Researcher: The surface our nanobody covers is a mostly helical patch, rich in phenylalanines, with a short polar loop alongside. It belongs to a Bacillales transcriptional regulator with a Firmicutes-type TetR C-terminal domain.

The target sequence is: MWFEYFKEHKPFFASLFRSNSTLSFQKKFLTFIMGELEKKLNTNTSVNKNIDTHIVLKFLGTAVMGILESYVLDEIDNDVEYVATQVGELMRRNI

The starting nanobody is: EVQLVESGGGLVQTGGSLRLSCTASGSLSDLINVGWYRQVPGTQYELVAGIFEYSSPQYEDSVKGRFTISRDNAKNTLYLQMNSLKPEDTGMYYCAGLDSDTFKVSWGQGTQVTVSS

Predicted structure:
Amino acid sequence: MWFEYFKEHKPFFASLFRSNSTLSFQKKFLTFIMGELEKKLNTNTSVNKNIDTHIVLKFLGTAVMGILESYVLDEIDNDVEYVATQVGELMRRNI
Amino acid sequence: EVQLVESGGGLVQTGGSLRLSCTASGSLSDLINVGWYRQVPGTQYELVAGIFEYSSPQYEDSVKGRFTISRDNAKNTLYLQMNSLKPEDTGMYYCAGLDSDTFKVSWGQGTQVTVSS
């Protein structure tokens, strides 16, 4: 879903990541990602039962944002399904 | 939801000029990182010019010195002044911007620019 959205709007998001405003954009984007992740994390609460929820969300959000940035800037494989699958597996192994 | 409507495209000879306009249905100031994009047939969309938060306007290398992006919040309009046009500038031109609250990208319908030799 998210990787496909970023593929759909790739030139727009690439321009944001390359701009002098990237720090301001990244803060807003991280906040947005953390909100979306919180929805999913609540369905898997047993894995994160004894870990501070805000720290988990920040950890995962920052990691996802970094991979999304690399994808839209063509720094990793352009196959959106491949990247989404690899990120999903990484999250499964480390949660 | 902000709607964007482009105008000002058309057919022009090499060396000519056009001014594109993009008018927002809501407030243009509700959008951040507004810009003009173009699609050359058979390629992906490319940024032509953008106004990003807290920075000077950015331009694609091939249009620097020829194109000027500007924003008039009083008229709720984003402009692209295109001078010294070349056949390579032919394409569909779109404006786009980001709603920072909903994180949704708004695109216009596009306006065709055709530069004849």
């Amino acid at each position: 879903m998210w990787f496909e959205y970023f593929k759909e709007h790739k030139p727009f998001f690439a321009s944001l990541f390359r701009s002098n405003s990237t720090l301001s954009f990244q803060k807003k984007f991280l906040t947005f990602i953390m909100g979306e992740l919180e929805k999913k994390l609540n369905t898997n609460t047993s894995v994160n039962k004894n870990i501070d929820t805000h720290i988990v969300l920040k950890f995962l959000g920052t990691a996802v944002m970094g991979i999304l940035e690399s994808y839209v800037l063509d720094e990793i494989d352009n196959d959106v399904e491949y990247v989404a699958t690899q990120v999903g597996e990484l999250m499964r192994r480390n949660i | 939801e902000v709607q964007l409507v482009e105008s000002g495209g058309g057919l022009v000879q090499t060396g000519g000029s056009l001014r594109l306009s993009c008018t927002a249905s809501g407030s243009l100031s509700d959008l951040i990182n507004v810009g003009w994009y173009r699609q050359v047939p058979g390629t992906q969309y490319e940024l032509v010019a953008g106004i990003f938060e807290y920075s000077s306007p950015q331009y694609e290398d091939s249009v620097k010195g020829r194109f000027t992006i500007s924003r008039d919040n009083a008229k709720n309009t984003l402009y692209l002044q295109m001078n010294s046009l070349k056949p390579e500038d032919t394409g569909m031109y779109y404006c786009a911007g980001l709603d920072s609250d909903t994180f949704k990208v708004s695109w216009g319908q596009g306006t065709q620019v055709t530069v004849s030799s």

Numbering runs sequentially along each chain. How do the two meet?

Modeller: These structures and outcomes are all computed, so experiments might show different effects on binding. In the binder's CDR3, A96, L98, F103 and V105 together cover target F12, F13, F25, F29 and F32. Framework Y37 and W107 also rest on target F12. CDR2 lies along the target's S19 to S21 loop, and binder E53 forms a salt bridge with target K28.

Researcher: Each candidate builds on the current lead, beginning with the starting design. What does F52I+Y54N+L98F do?

Modeller: It is predicted to destabilize the complex. In CDR2, I52 trades contact with target S15, L16 and S19 for T22, N54 lets go of target S24, and E53 loses its salt bridge. Binder F98 adds target F13, but the losses may outweigh that.

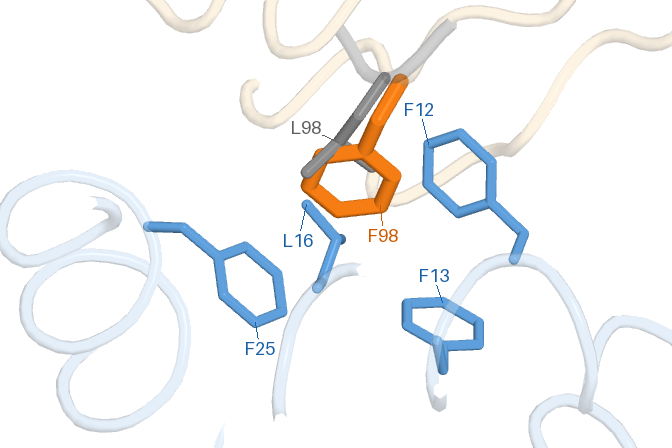
L98F beside target F12, F13, L16 and F25, with the old side chain gray, the new one orange and target residues blue. These views use one predicted model apiece and draw its polar contacts as dashes; some don't hold up in repeat predictions, and the text doesn't count them.

Researcher: And S55G+L98F+S100R?

Modeller: That is expected to reduce affinity. In CDR2, G55 gives up a faint contact with the target loop. In CDR3, F98 again reaches target F13, while R100 brings a positive charge close to target K28, so repulsion plausibly contributes.

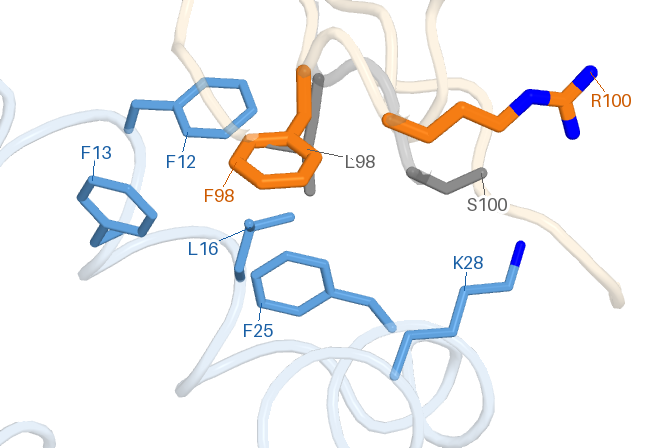
L98F and S100R with target F12, F13, L16, F25 and K28.

Researcher: What about A96K+G97S, at the base of CDR3?

Modeller: The pair is predicted to destabilize the complex greatly. Binder A96 sits against target F12, which G97 grazes. The candidate cannot be placed reliably, so its contacts are unknown, though a long, charged lysine probably fits poorly against that ring.

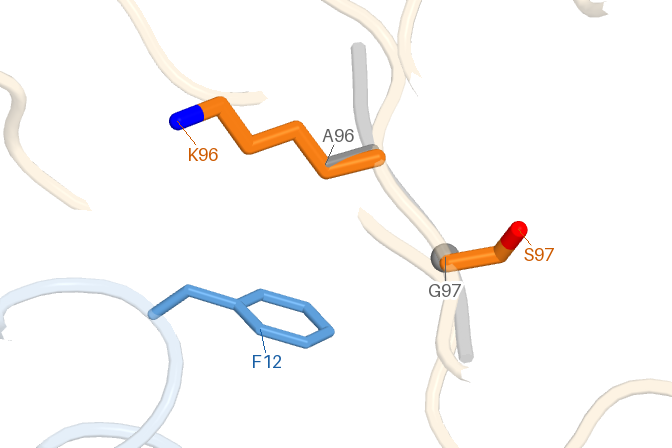
A96K and G97S with target F12.

Researcher: How does F103I fare?

Modeller: Expected affinity stays about the same, so it is not adopted. Isoleucine keeps target F25 and F29 but drops F13, K28 and F32, and binder E53 loses its salt bridge. The contacts don't explain why this costs so little.

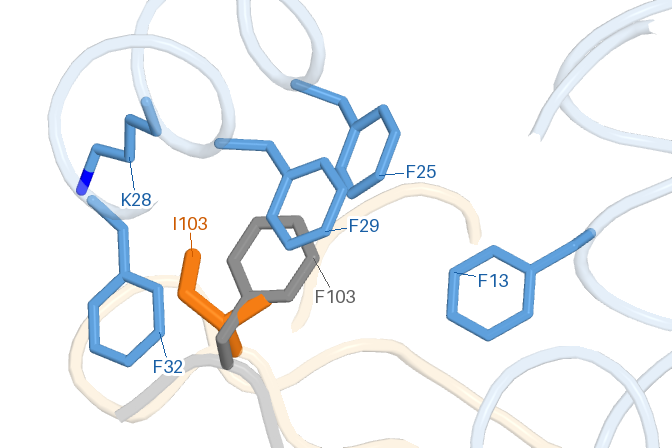
F103I among target F13, F25, K28, F29 and F32.

Researcher: What happens with S100E?

Modeller: It is predicted to stabilize the complex and becomes the current lead. Serine only brushes target K28, whereas the longer, negative glutamate forms a salt bridge with it, taking over from binder E53. Binder S55 and Q58 also gain hydrogen bonds to target S21 and S19, so the benefit may extend beyond the charge pair.

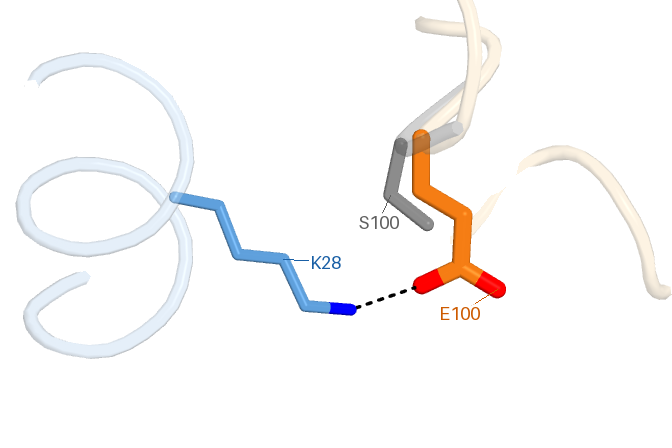
S100E beside target K28.

Researcher: What about Y54K+F103L?

Modeller: This is expected to enhance affinity, and both changes carry forward. Position 54 has no lasting target contact before or after. L103 keeps target F29 and F32 while releasing F25 and K28. Binder D101 replaces E100 as the salt bridge partner of target K28, and binder F52 and E53 gain hydrogen bonds to target S21 and L23. This comparison cannot credit either change alone.

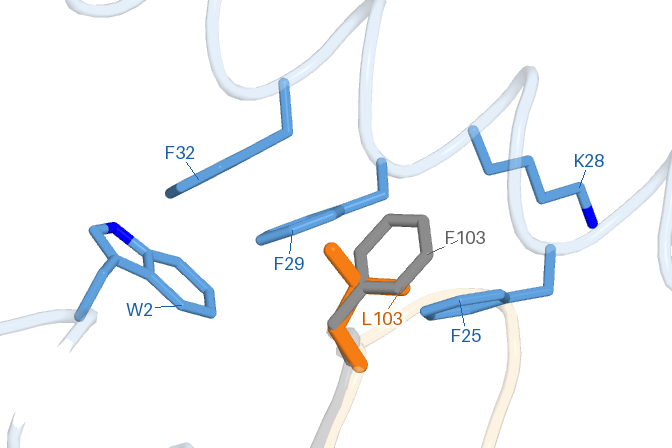
F103L with target W2, F25, K28, F29 and F32.

Researcher: How does N33V+G97Y compare?

Modeller: It is predicted to destabilize the complex. In CDR1, V33 keeps target L16 and adds F12. Binder Y97, despite its bulk, still only skims target F12, and binder E53 loses its hydrogen bond to target L23. Replacing a flexible glycine might strain CDR3, but the contacts leave the cause unclear.

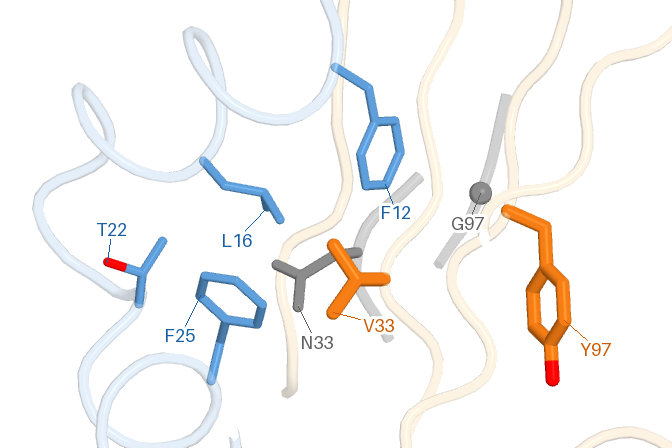
N33V and G97Y with target F12, L16, T22 and F25.

Researcher: And L103F by itself?

Modeller: Predicted stability is essentially unchanged, so L103 stays. The ring recovers target F25 and K28, while binder D101 loses its salt bridge, and those effects may cancel.

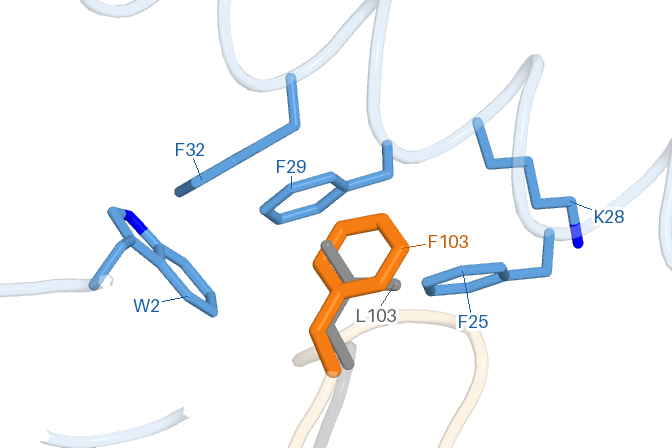
L103F with target W2, F25, K28, F29 and F32.

Researcher: What does N33F do?

Modeller: It leaves expected affinity about level and is not kept. Phenylalanine reaches target F12 as well as L16, but binder Y37 and F52 lose packing against target S15. Contacts seem to be redistributed with little net benefit.

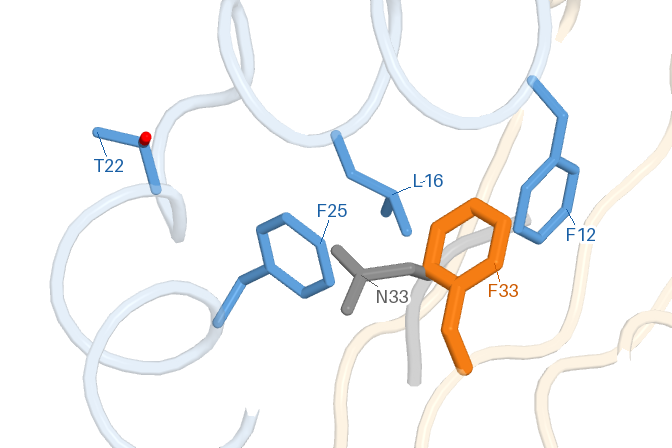
N33F near target F12, L16, T22 and F25.

Researcher: What about E100S+L103F?

Modeller: The complex is predicted to be about as stable, so the current lead stands. Serine mostly withdraws from target K28, while F103 regains target F25 and K28. This candidate differs from the start only by Y54K, yet matches an improved design. That suggests K54 helps, although no direct contact shows how.

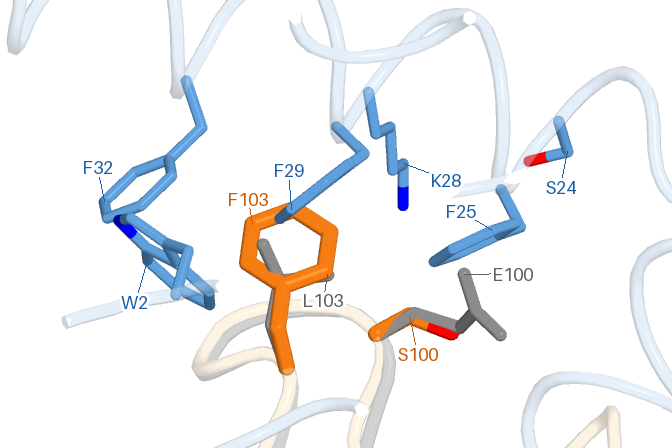
L103F and E100S with target W2, S24, F25, K28, F29 and F32.

Researcher: And N33H+D101K+L103F?

Modeller: Together they are expected to enhance affinity, and all three enter the current lead. H33 touches target F12 as well as L16. K101 gives up aspartate's salt bridge with target K28 and merely grazes target F32. F103 now spans target F13, F25, K28, F29 and F32, with a backbone hydrogen bond to target Y5. Fuller coverage of the aromatic patch may help, but L103F alone was neutral, as was another ring at 33, so the credit belongs to the combination.

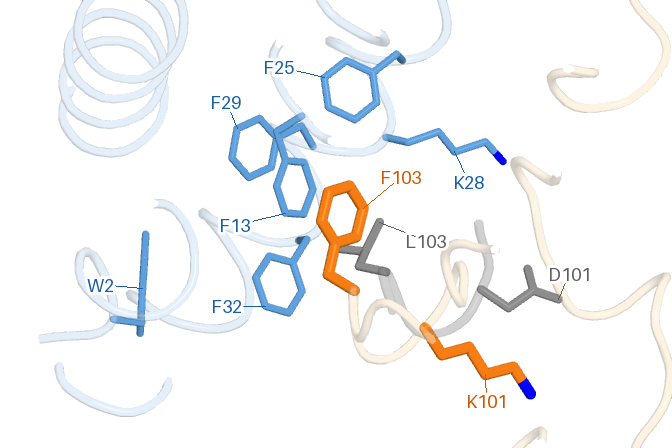
L103F and D101K with target W2, F13, F25, K28, F29 and F32.

Researcher: How does K101R+F103M fare?

Modeller: It is predicted to destabilize the complex. R101 makes no persistent contact. Methionine retains most of phenylalanine's partners but misses target F13, and binder I32, Q44 and Y45 lose contacts too. A flexible chain may fill this space less well than a flat ring.

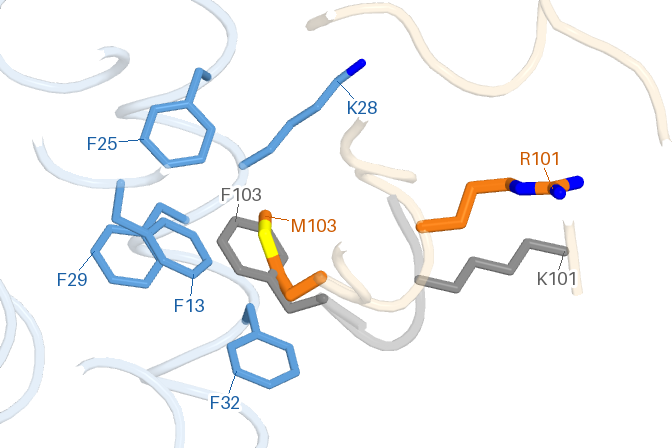
F103M and K101R with target F13, F25, K28, F29 and F32.

Researcher: What happens with F52L+E100D+F103D?

Modeller: A large reduction in affinity is expected. The binder shifts on the target, and L52 exchanges target S21, S24 and F25 for T22. D100 keeps a salt bridge with target K28, and D103 forms another but abandons the phenylalanines. Charge pairing apparently cannot replace that hydrophobic packing.

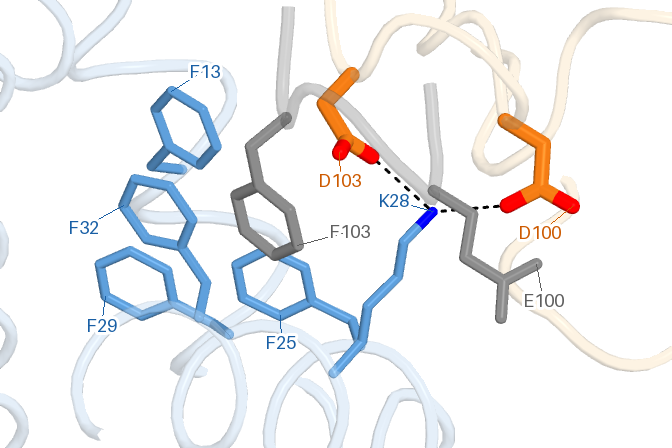
F103D and E100D with target F13, F25, K28, F29 and F32.

Researcher: And G97A+L98F+E100D?

Modeller: These are predicted to destabilize the complex severely. Each position keeps its partners, including D100's salt bridge, so the direct contacts don't explain it. Elsewhere, binder H33 loses target F12 and binder I32 loses target K28, while Y37 and F52 gain contacts. Added bulk at 97 and 98, or the shorter acid, might alter how the binder sits.

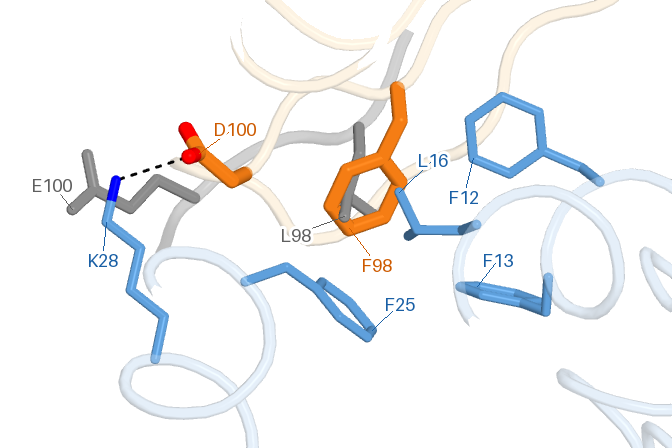
L98F and E100D with target F12, F13, L16, F25 and K28.

Researcher: What does Q58N+K104G do?

Modeller: It makes little difference to predicted affinity and is not adopted. In CDR2, the shorter N58 still meets target S19 but loses the hydrogen bond to N20's backbone. Binder S56 gains one to target N20, perhaps compensating. CDR3 position 104 hardly reaches target Y5 either way.

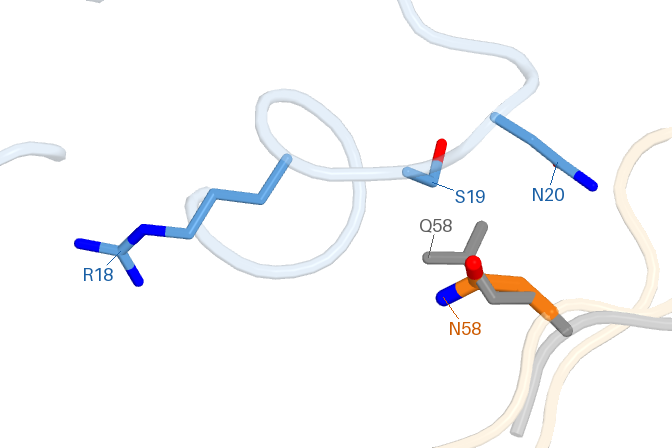
Q58N beside target R18, S19 and N20.

Researcher: What about Q58H+E100A?

Modeller: This pair is expected to reduce affinity sharply. H58 loses hold of target S19 and N20, and A100 has neither the reach nor the charge to engage target K28. Since serine at 100 was tolerated earlier, the damage may come from histidine, from losing both polar anchors together, or from E100 mattering more now that D101 is gone.

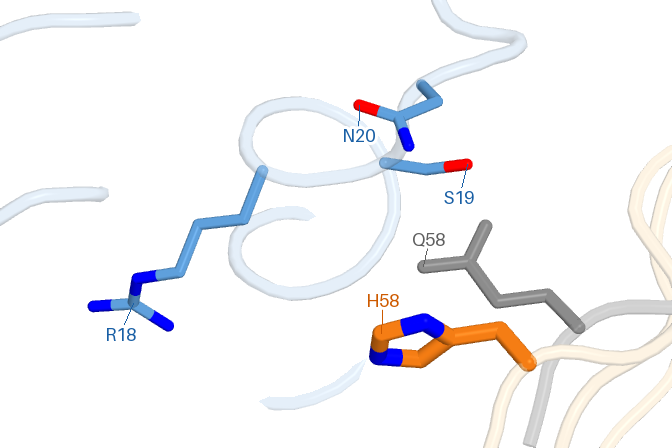
Q58H beside target R18, S19 and N20.

Researcher: How does S55Y+V105F compare?

Modeller: It is predicted to destabilize the complex greatly. Y55 replaces serine's hydrogen bond to target S21 with packing against S21 and S24. F105 keeps target Y5, H9 and F12 but loses F13. Binder F103 also loses target F13, and binder W107 its hydrogen bond to target H9. The larger rings may crowd sites that suit small side chains.

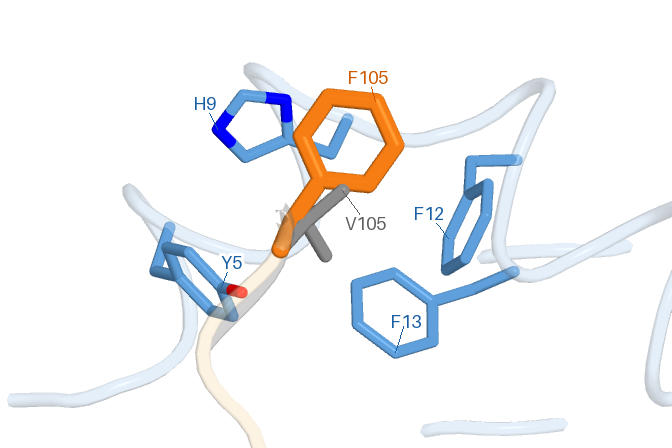
V105F among target Y5, H9, F12 and F13.

Researcher: Which design is best overall?

Modeller: The one carrying N33H+Y54K+S100E+D101K, with position 103 back at phenylalanine. It is predicted to form a far more stable complex than the start, and its interface is modelled with confidence.

Its sequence is: EVQLVESGGGLVQTGGSLRLSCTASGSLSDLIHVGWYRQVPGTQYELVAGIFEKSSPQYEDSVKGRFTISRDNAKNTLYLQMNSLKPEDTGMYYCAGLDEKTFKVSWGQGTQVTVSS

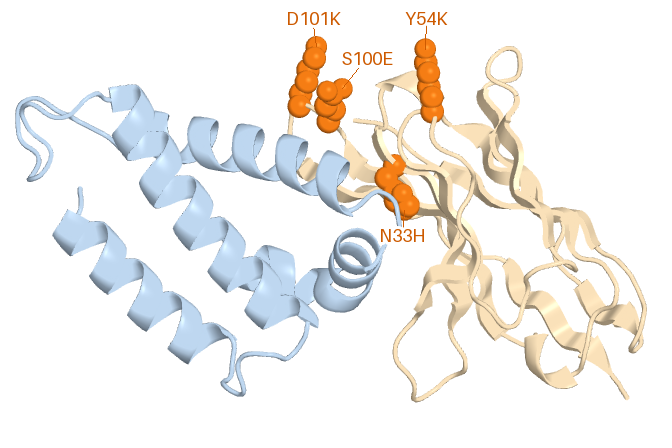
The whole final complex, with the target pale blue, the binder pale orange and side chains that differ from the start as orange spheres.

Researcher: So what does this target want from a binder?

Modeller: The predictions favor a closely fitted hydrophobic cover over its phenylalanines, supplied by binder A96, L98, F103 and V105, with H33, Y37, Y45 and W107 gathered around target F12. Position 103 reaches furthest as phenylalanine, though leucine and isoleucine serve in earlier backgrounds.

Around that core, they favor acidic partners for target K28, here binder E53 and E100, and polar side chains along the target loop, such as serine at 55 and an amide at 58. They also favor retaining binder F52 and having lysine at 54, whose benefit is unexplained.

They disfavor candidates with a charge at 96 or 103, arginine at 100, a replacement for G97, or phenylalanine at 98 or 105. Those changes always came with others, so each warning is an inference.